# Fitting a nanobody to a helical face of a bacterial nucleotidyltransferase domain

The target, a bacterial polymerase beta nucleotidyltransferase domain-containing protein, presented a mostly helical site where hydrophobic side chains lay beside acidic ones. A binder had to cover the greasy surface without stranding carboxylates away from water or a polar partner. The structures were computed, and every verdict on binding was a prediction from a modeled interface, not a measurement.

Target sequence: MKNIEDLKRFLISTFPEEEIILFGSRARGDASQHSDIDVAIRGKEKLKRALAEARFVIEESRLPYKVDLVDLSQAPYLETVIEKEGVVWH

Starting nanobody: QVQLQESGGGLVQPGGSLRLSCAASGSISSLDFMGWYRQVPGKERELVATIAKSGRTLFADSARGRFTISRGNAKNTVYLQMNNLKPEDTAVYYCWSLGFGEGITQTWGQGTQVTVSS

Residues were numbered sequentially along each chain, without an antibody numbering scheme. Initially, the binder's Phe33, Leu98 and Phe100 gathered around target Val57, and its CDR2 loop covered target Phe56. Binder Tyr37, Glu46 and Ser54 made polar contacts with target Glu53, Arg49 and Glu60, respectively.

## Trial 1: T50L + K53R + W96F

This variant was predicted to bind more tightly than the start and became the best design so far. In CDR2, Leu50 lay against target Phe56, as threonine had. Binder positions 53 and 96 made no lasting target contact before or after. Leucine's larger nonpolar surface plausibly suited the aromatic ring, although no edit was tested alone.

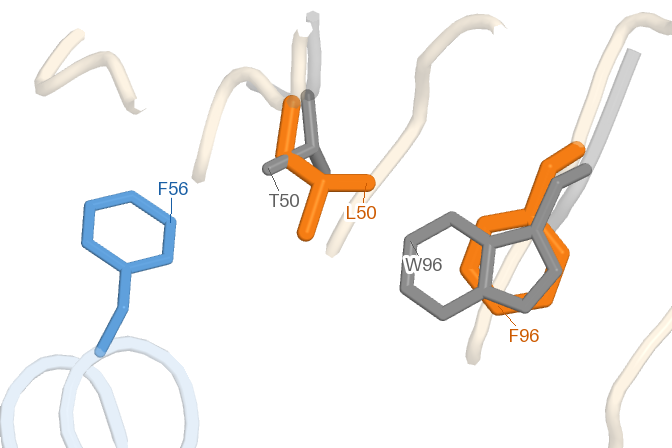
T50L and W96F near target Phe56, with old side chains gray, new ones orange and target residues blue. In every panel, a dashed line is a polar contact in that particular model; the text follows the consensus of the predictions, so the two can differ.

## Trial 2: D32E + L50A + F100L

Predicted affinity was far lower, and the edits were discarded. The complex could not be modeled reliably. Binder Leu50 had covered target Phe56, and CDR3's Phe100 had touched target Met1, Phe10 and Val57, so shrinking both may have removed too much hydrophobic surface. Binder Asp32 had lacked a steady contact.

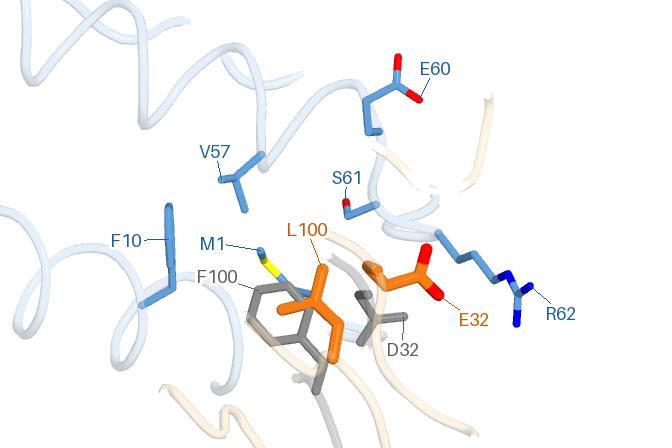
F100L and D32E with target Met1, Phe10, Val57 and Glu60.

## Trial 3: L50M

Predicted affinity was essentially unchanged, so leucine stayed. Binder Met50 kept the contact with target Phe56 and also reached Val57. Either long hydrophobic side chain apparently served here.

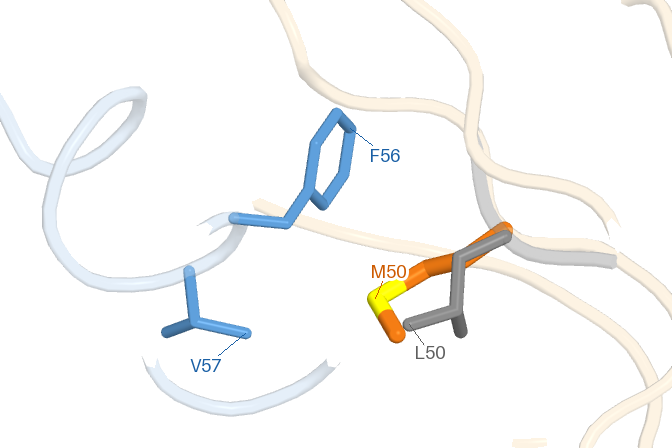
L50M beside target Phe56 and Val57.

## Trial 4: D32E + F33P + L58V

The nanobody was predicted to bind far more weakly, and the edits were dropped. No dependable binding geometry emerged. CDR1's Phe33 had spanned target Phe56, Val57 and Glu60, while CDR2's Leu58 had met target Glu53 and Phe56. Both replacements were smaller, and proline might also have distorted the loop.

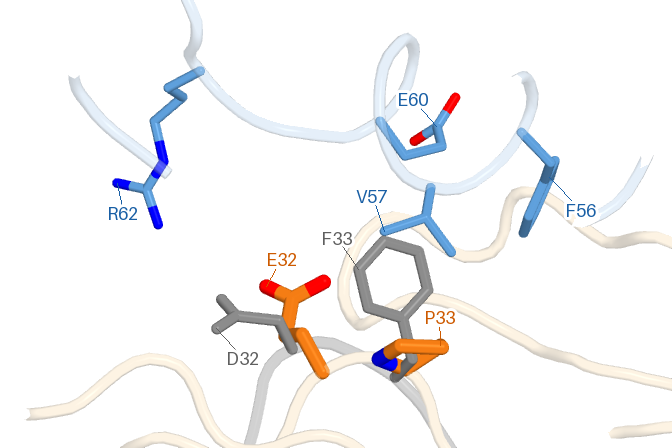
F33P and D32E, overlaid on the earlier design's pose, with target Phe56, Val57 and Glu60.

## Trial 5: S54R

This edit left predicted affinity about the same and was not kept. Binder Ser54 had hydrogen-bonded to target Glu60, whereas arginine only grazed it. A positive charge near an acid did not guarantee a salt bridge, and the serine's bond appeared dispensable.

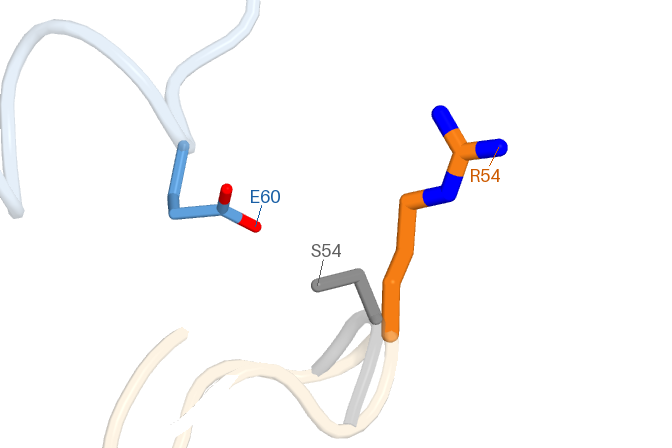
S54R near target Glu60.

## Trial 6: F33Y + R53N + F100Y

Predicted affinity fell sharply, and the design was set aside. Its placement on the target was uncertain. Binder Phe33 and Phe100 had both rested on target Val57, while binder Arg53 had no steady partner. Hydroxyls added to those rings might have been costly to bury, but that remained conjecture.

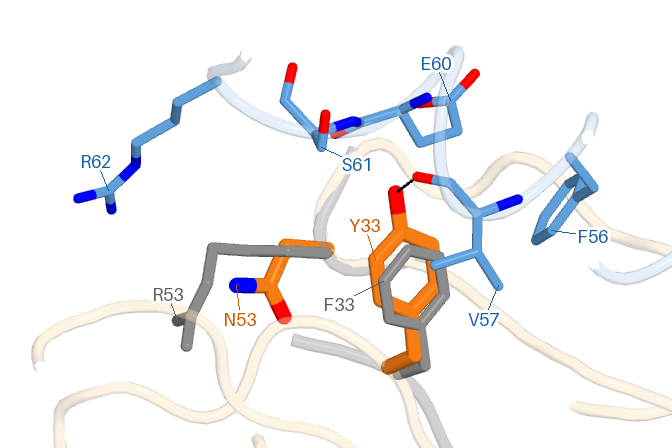
F33Y and R53N with target Phe56, Val57 and Glu60.

## Trial 7: Q106R

With this edit the nanobody was predicted to bind more tightly, making it the best design so far. CDR3's Gln106 had only brushed target Ser13. Arginine lay against that residue and hydrogen-bonded to both it and target Thr14. Its greater reach and multiple donors probably suited this polar patch.

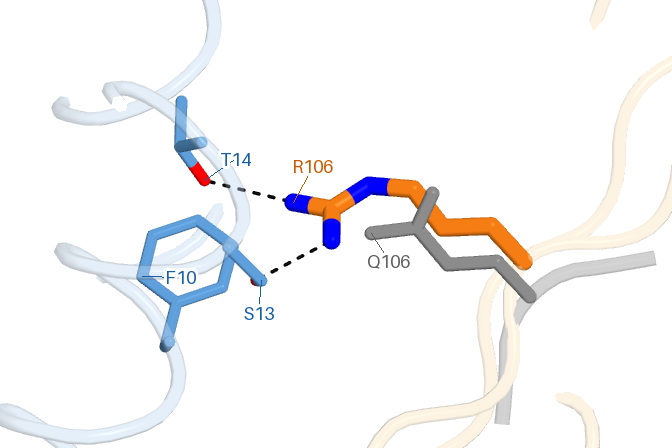
Q106R with target Phe10, Ser13 and Thr14.

## Trial 8: L98Y

Predicted affinity was much lower, and leucine was retained. CDR3's Leu98 had touched target Val57; tyrosine touched Phe10 as well but made no hydrogen bond to the target. Binder Phe100 lost target Phe10 and gained Ser61, while binder Arg106 formed a salt bridge with target Glu53. The bulkier ring may have displaced its neighbors while leaving its hydroxyl unsatisfied.

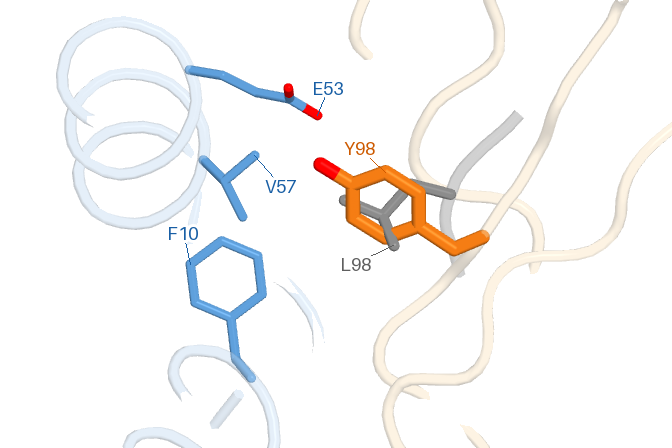
L98Y among target Phe10, Glu53 and Val57.

## Trial 9: F33I + L98Y + I104V

Together these edits raised predicted affinity, and all three entered the best design so far. Binder Tyr98 kept the contact with target Val57 and now hydrogen-bonded to target Glu53. Binder Ile33 preserved phenylalanine's contacts with target Phe56, Val57 and Glu60. CDR3's Val104 touched target Met1 and Phe10, where isoleucine had touched Arg9 and Phe10. Binder Phe100 left target Met1 and Phe10 for Glu60 and Ser61.

Since L98Y alone had fared poorly, one or both smaller side chains probably gave the tyrosine room to reach the carboxylate.

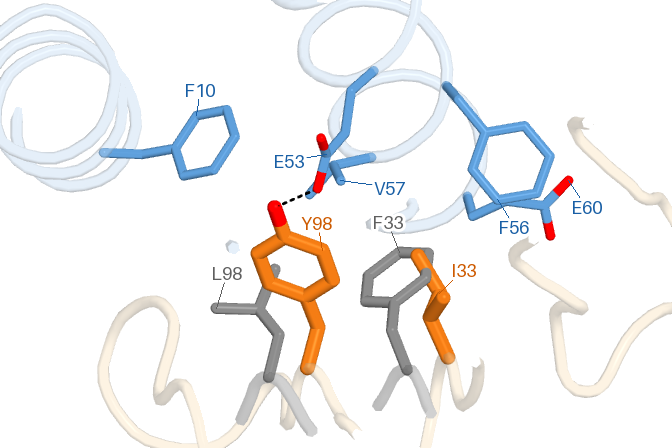
F33I and L98Y with target Phe10, Glu53, Phe56, Val57 and Glu60.

## Trial 10: I33V + T57P + L58V

The variant was predicted to bind much more weakly and was dropped. Binder Val33 lost target Val57 and Glu60, and binder Val58 lost target Glu53, leaving both on Phe56 alone. Binder Pro57, like threonine, scarcely reached that ring. The valines seemed too short, though proline could have contributed.

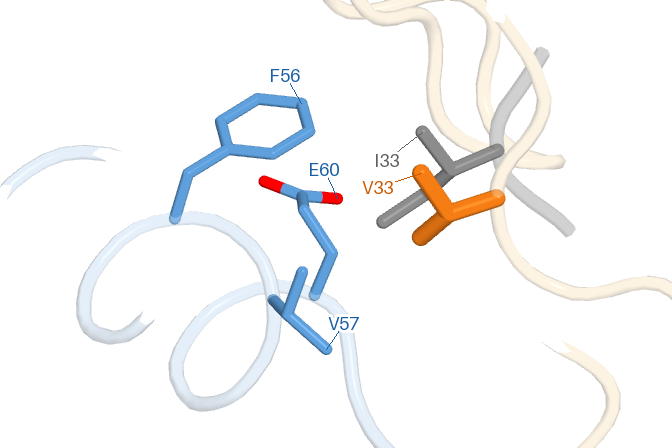
I33V with target Phe56, Val57 and Glu60.

## Trial 11: S54Q + T57R + V104A

A steep drop in predicted affinity ruled out this combination. Binder Ala104 lost valine's contacts with target Met1 and Phe10, and binder Gln54 lost serine's bond to target Glu60. Binder position 57 remained marginal. The bond from binder Tyr98 to target Glu53 also disappeared. Because losing Ser54 had been tolerated earlier, disrupted CDR3 packing seemed the likelier cause.

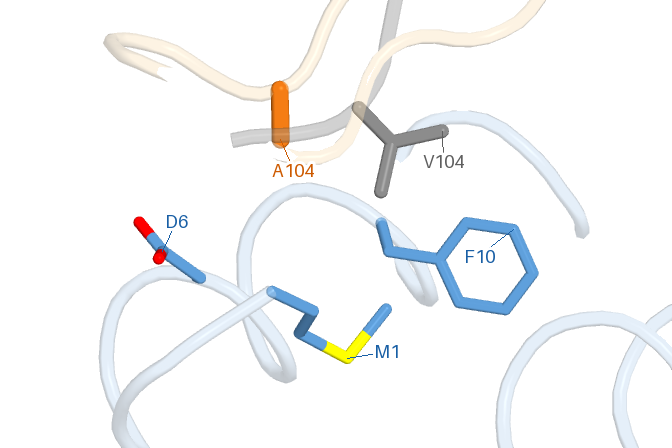
V104A with target Met1, Asp6 and Phe10.

## Trial 12: L50V + S54L + Y98I

Predicted affinity was far lower, so none of these edits was kept. Binder Val50 held target Phe56 but lost Glu53, which Leu50 had by then come to touch. Binder Leu54 and Ile98 could not hydrogen-bond to target Glu60 and Glu53 as their predecessors had, although Ile98 still met target Val57. Both acids thus lost a donor, a plausible part of the penalty.

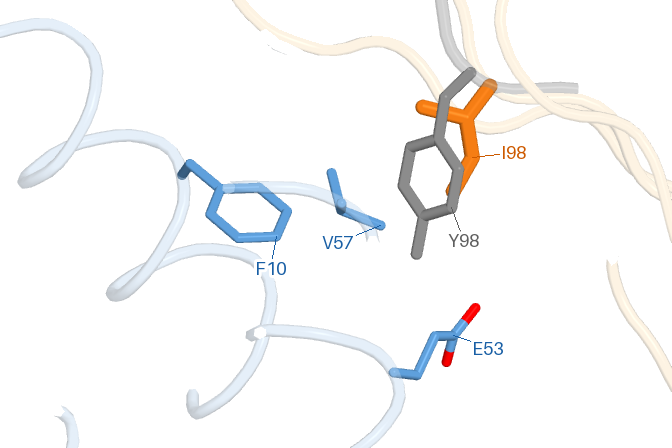
Y98I with target Phe10, Glu53 and Val57.

## Trial 13: Y98F

This variant was predicted to bind far more weakly, and tyrosine stayed. Binder Phe98 touched target Phe10 and Val57 but lacked the hydroxyl that had bonded to target Glu53. Binder Ile33, Leu50 and Val104 also lost contacts. The hydroxyl probably both satisfied the acid and positioned the ring.

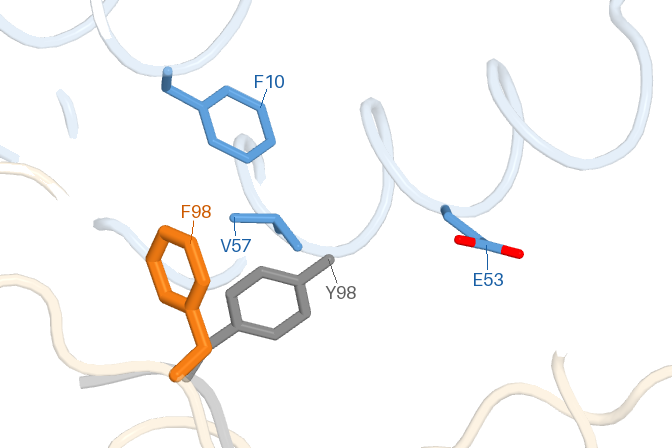
Y98F with target Phe10, Glu53 and Val57.

## Trial 14: L58S

Predicted affinity was lower, and the edit was not adopted. Binder Ser58 still touched target Phe56 but lost Glu53, as did binder Leu50. Leucine had probably covered the ring and the glutamate's hydrocarbon stem better than a small polar residue could.

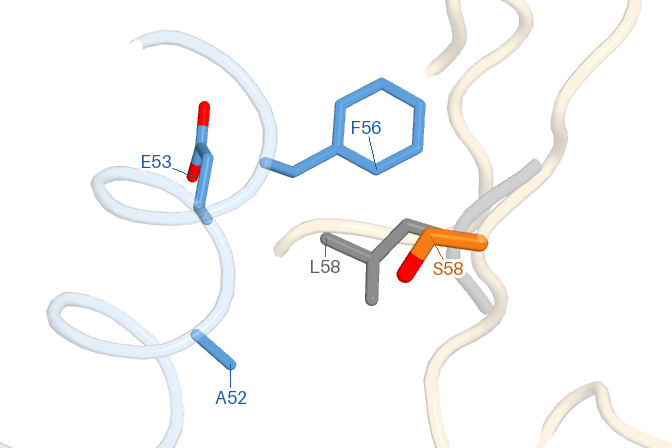
L58S with target Ala52, Glu53 and Phe56.

## Trial 15: V104M

The nanobody was predicted to bind much more weakly, so valine remained. Binder Met104 kept target Phe10 but lost Met1, and binder Tyr98 lost its bond to target Glu53. The longer, flexible side chain may have unsettled the arrangement of CDR3.

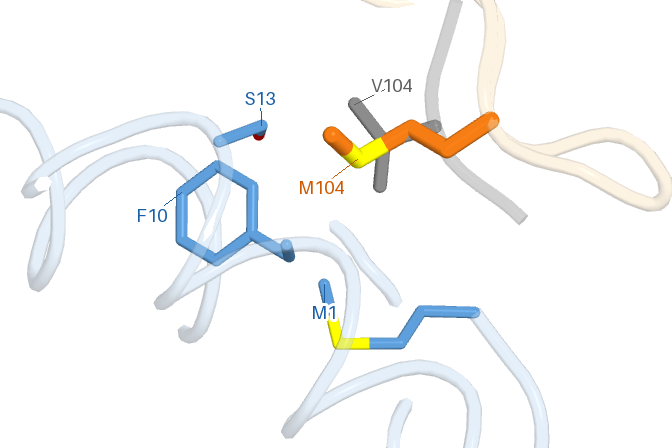
V104M with target Met1, Phe10 and Ser13.

## Trial 16: R56N

Predicted affinity hardly moved, and arginine was kept. CDR2's Arg56 had formed salt bridges with target Glu59 and Glu60. Asparagine replaced them with a hydrogen bond to Glu60 while still touching target Phe56. The ion pairs apparently offered little net advantage, perhaps because water competed for the charges.

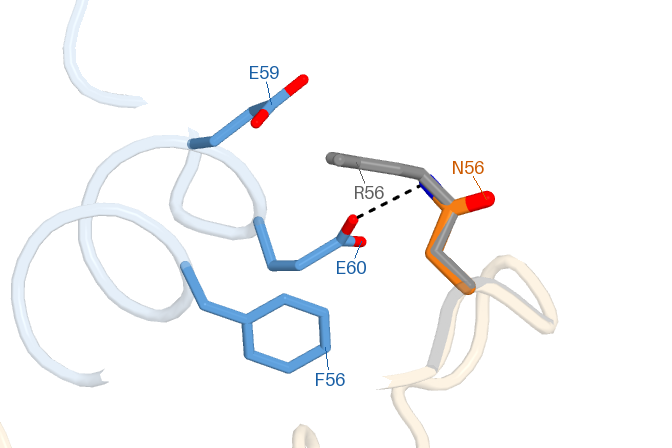
R56N with target Phe56, Glu59 and Glu60.

## Trial 17: L50G + A52S + F96Y

These edits greatly lowered predicted affinity and were discarded. Binder Gly50 lost target Glu53 and nearly lost Phe56. Binder Ser52 also left that ring but hydrogen-bonded to target Glu60, as binder Ser54's bond vanished. Binder position 96 still only skimmed target Glu53, and binder Tyr98 lost its bond there. Uncovering target Phe56 was a plausible cause, though the edits were not separated.

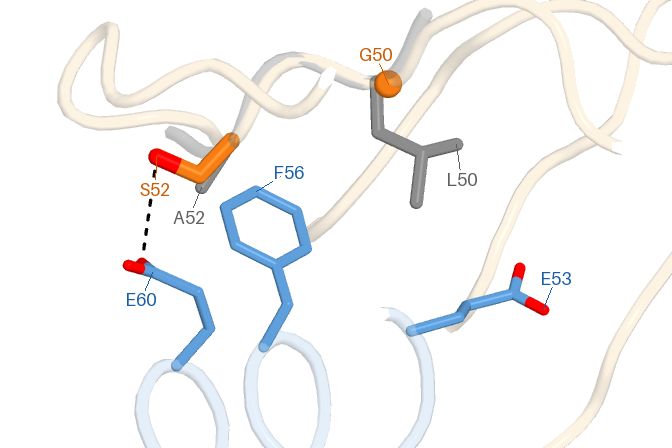
A52S and L50G with target Glu53, Phe56 and Glu60.

## The resulting design

The best design overall came from trial 9 and carried F33I + T50L + K53R + W96F + L98Y + I104V + Q106R. Its interface was modeled confidently, and it was predicted to bind far more tightly than the start.

Final nanobody: QVQLQESGGGLVQPGGSLRLSCAASGSISSLDIMGWYRQVPGKERELVALIARSGRTLFADSARGRFTISRGNAKNTVYLQMNNLKPEDTAVYYCFSYGFGEGVTRTWGQGTQVTVSS

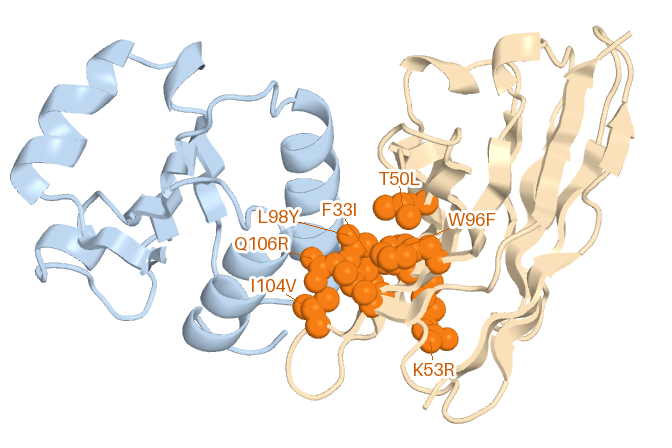
The final complex, with the target pale blue, the binder pale orange and side chains that differ from the start as orange spheres.

## What the target wanted from a binder

The predictions favored hydrophobic cover over target Phe56 and Val57, supplied by binder Ile33, leucine or methionine at 50, Leu58 and Phe100. Near target Met1 and Phe10, they favored a compact, branched residue at binder position 104.

The favored polar partners were binder Arg106 for target Ser13 and Thr14, and binder Tyr98 for target Glu53, the latter only in the company of Ile33 and Val104. Binder positions 54 and 56, facing target Glu60, each tolerated a different polar side chain, and extra positive charge there brought no clear predicted gain.

The predictions argued against serine at binder position 58, methionine at 104, and tyrosine at 98 without the smaller partners, or removal of its hydroxyl once it fitted. Less conclusively, since those edits came in groups, they also disfavored short side chains at 33, 50 and 104, and replacing Phe100.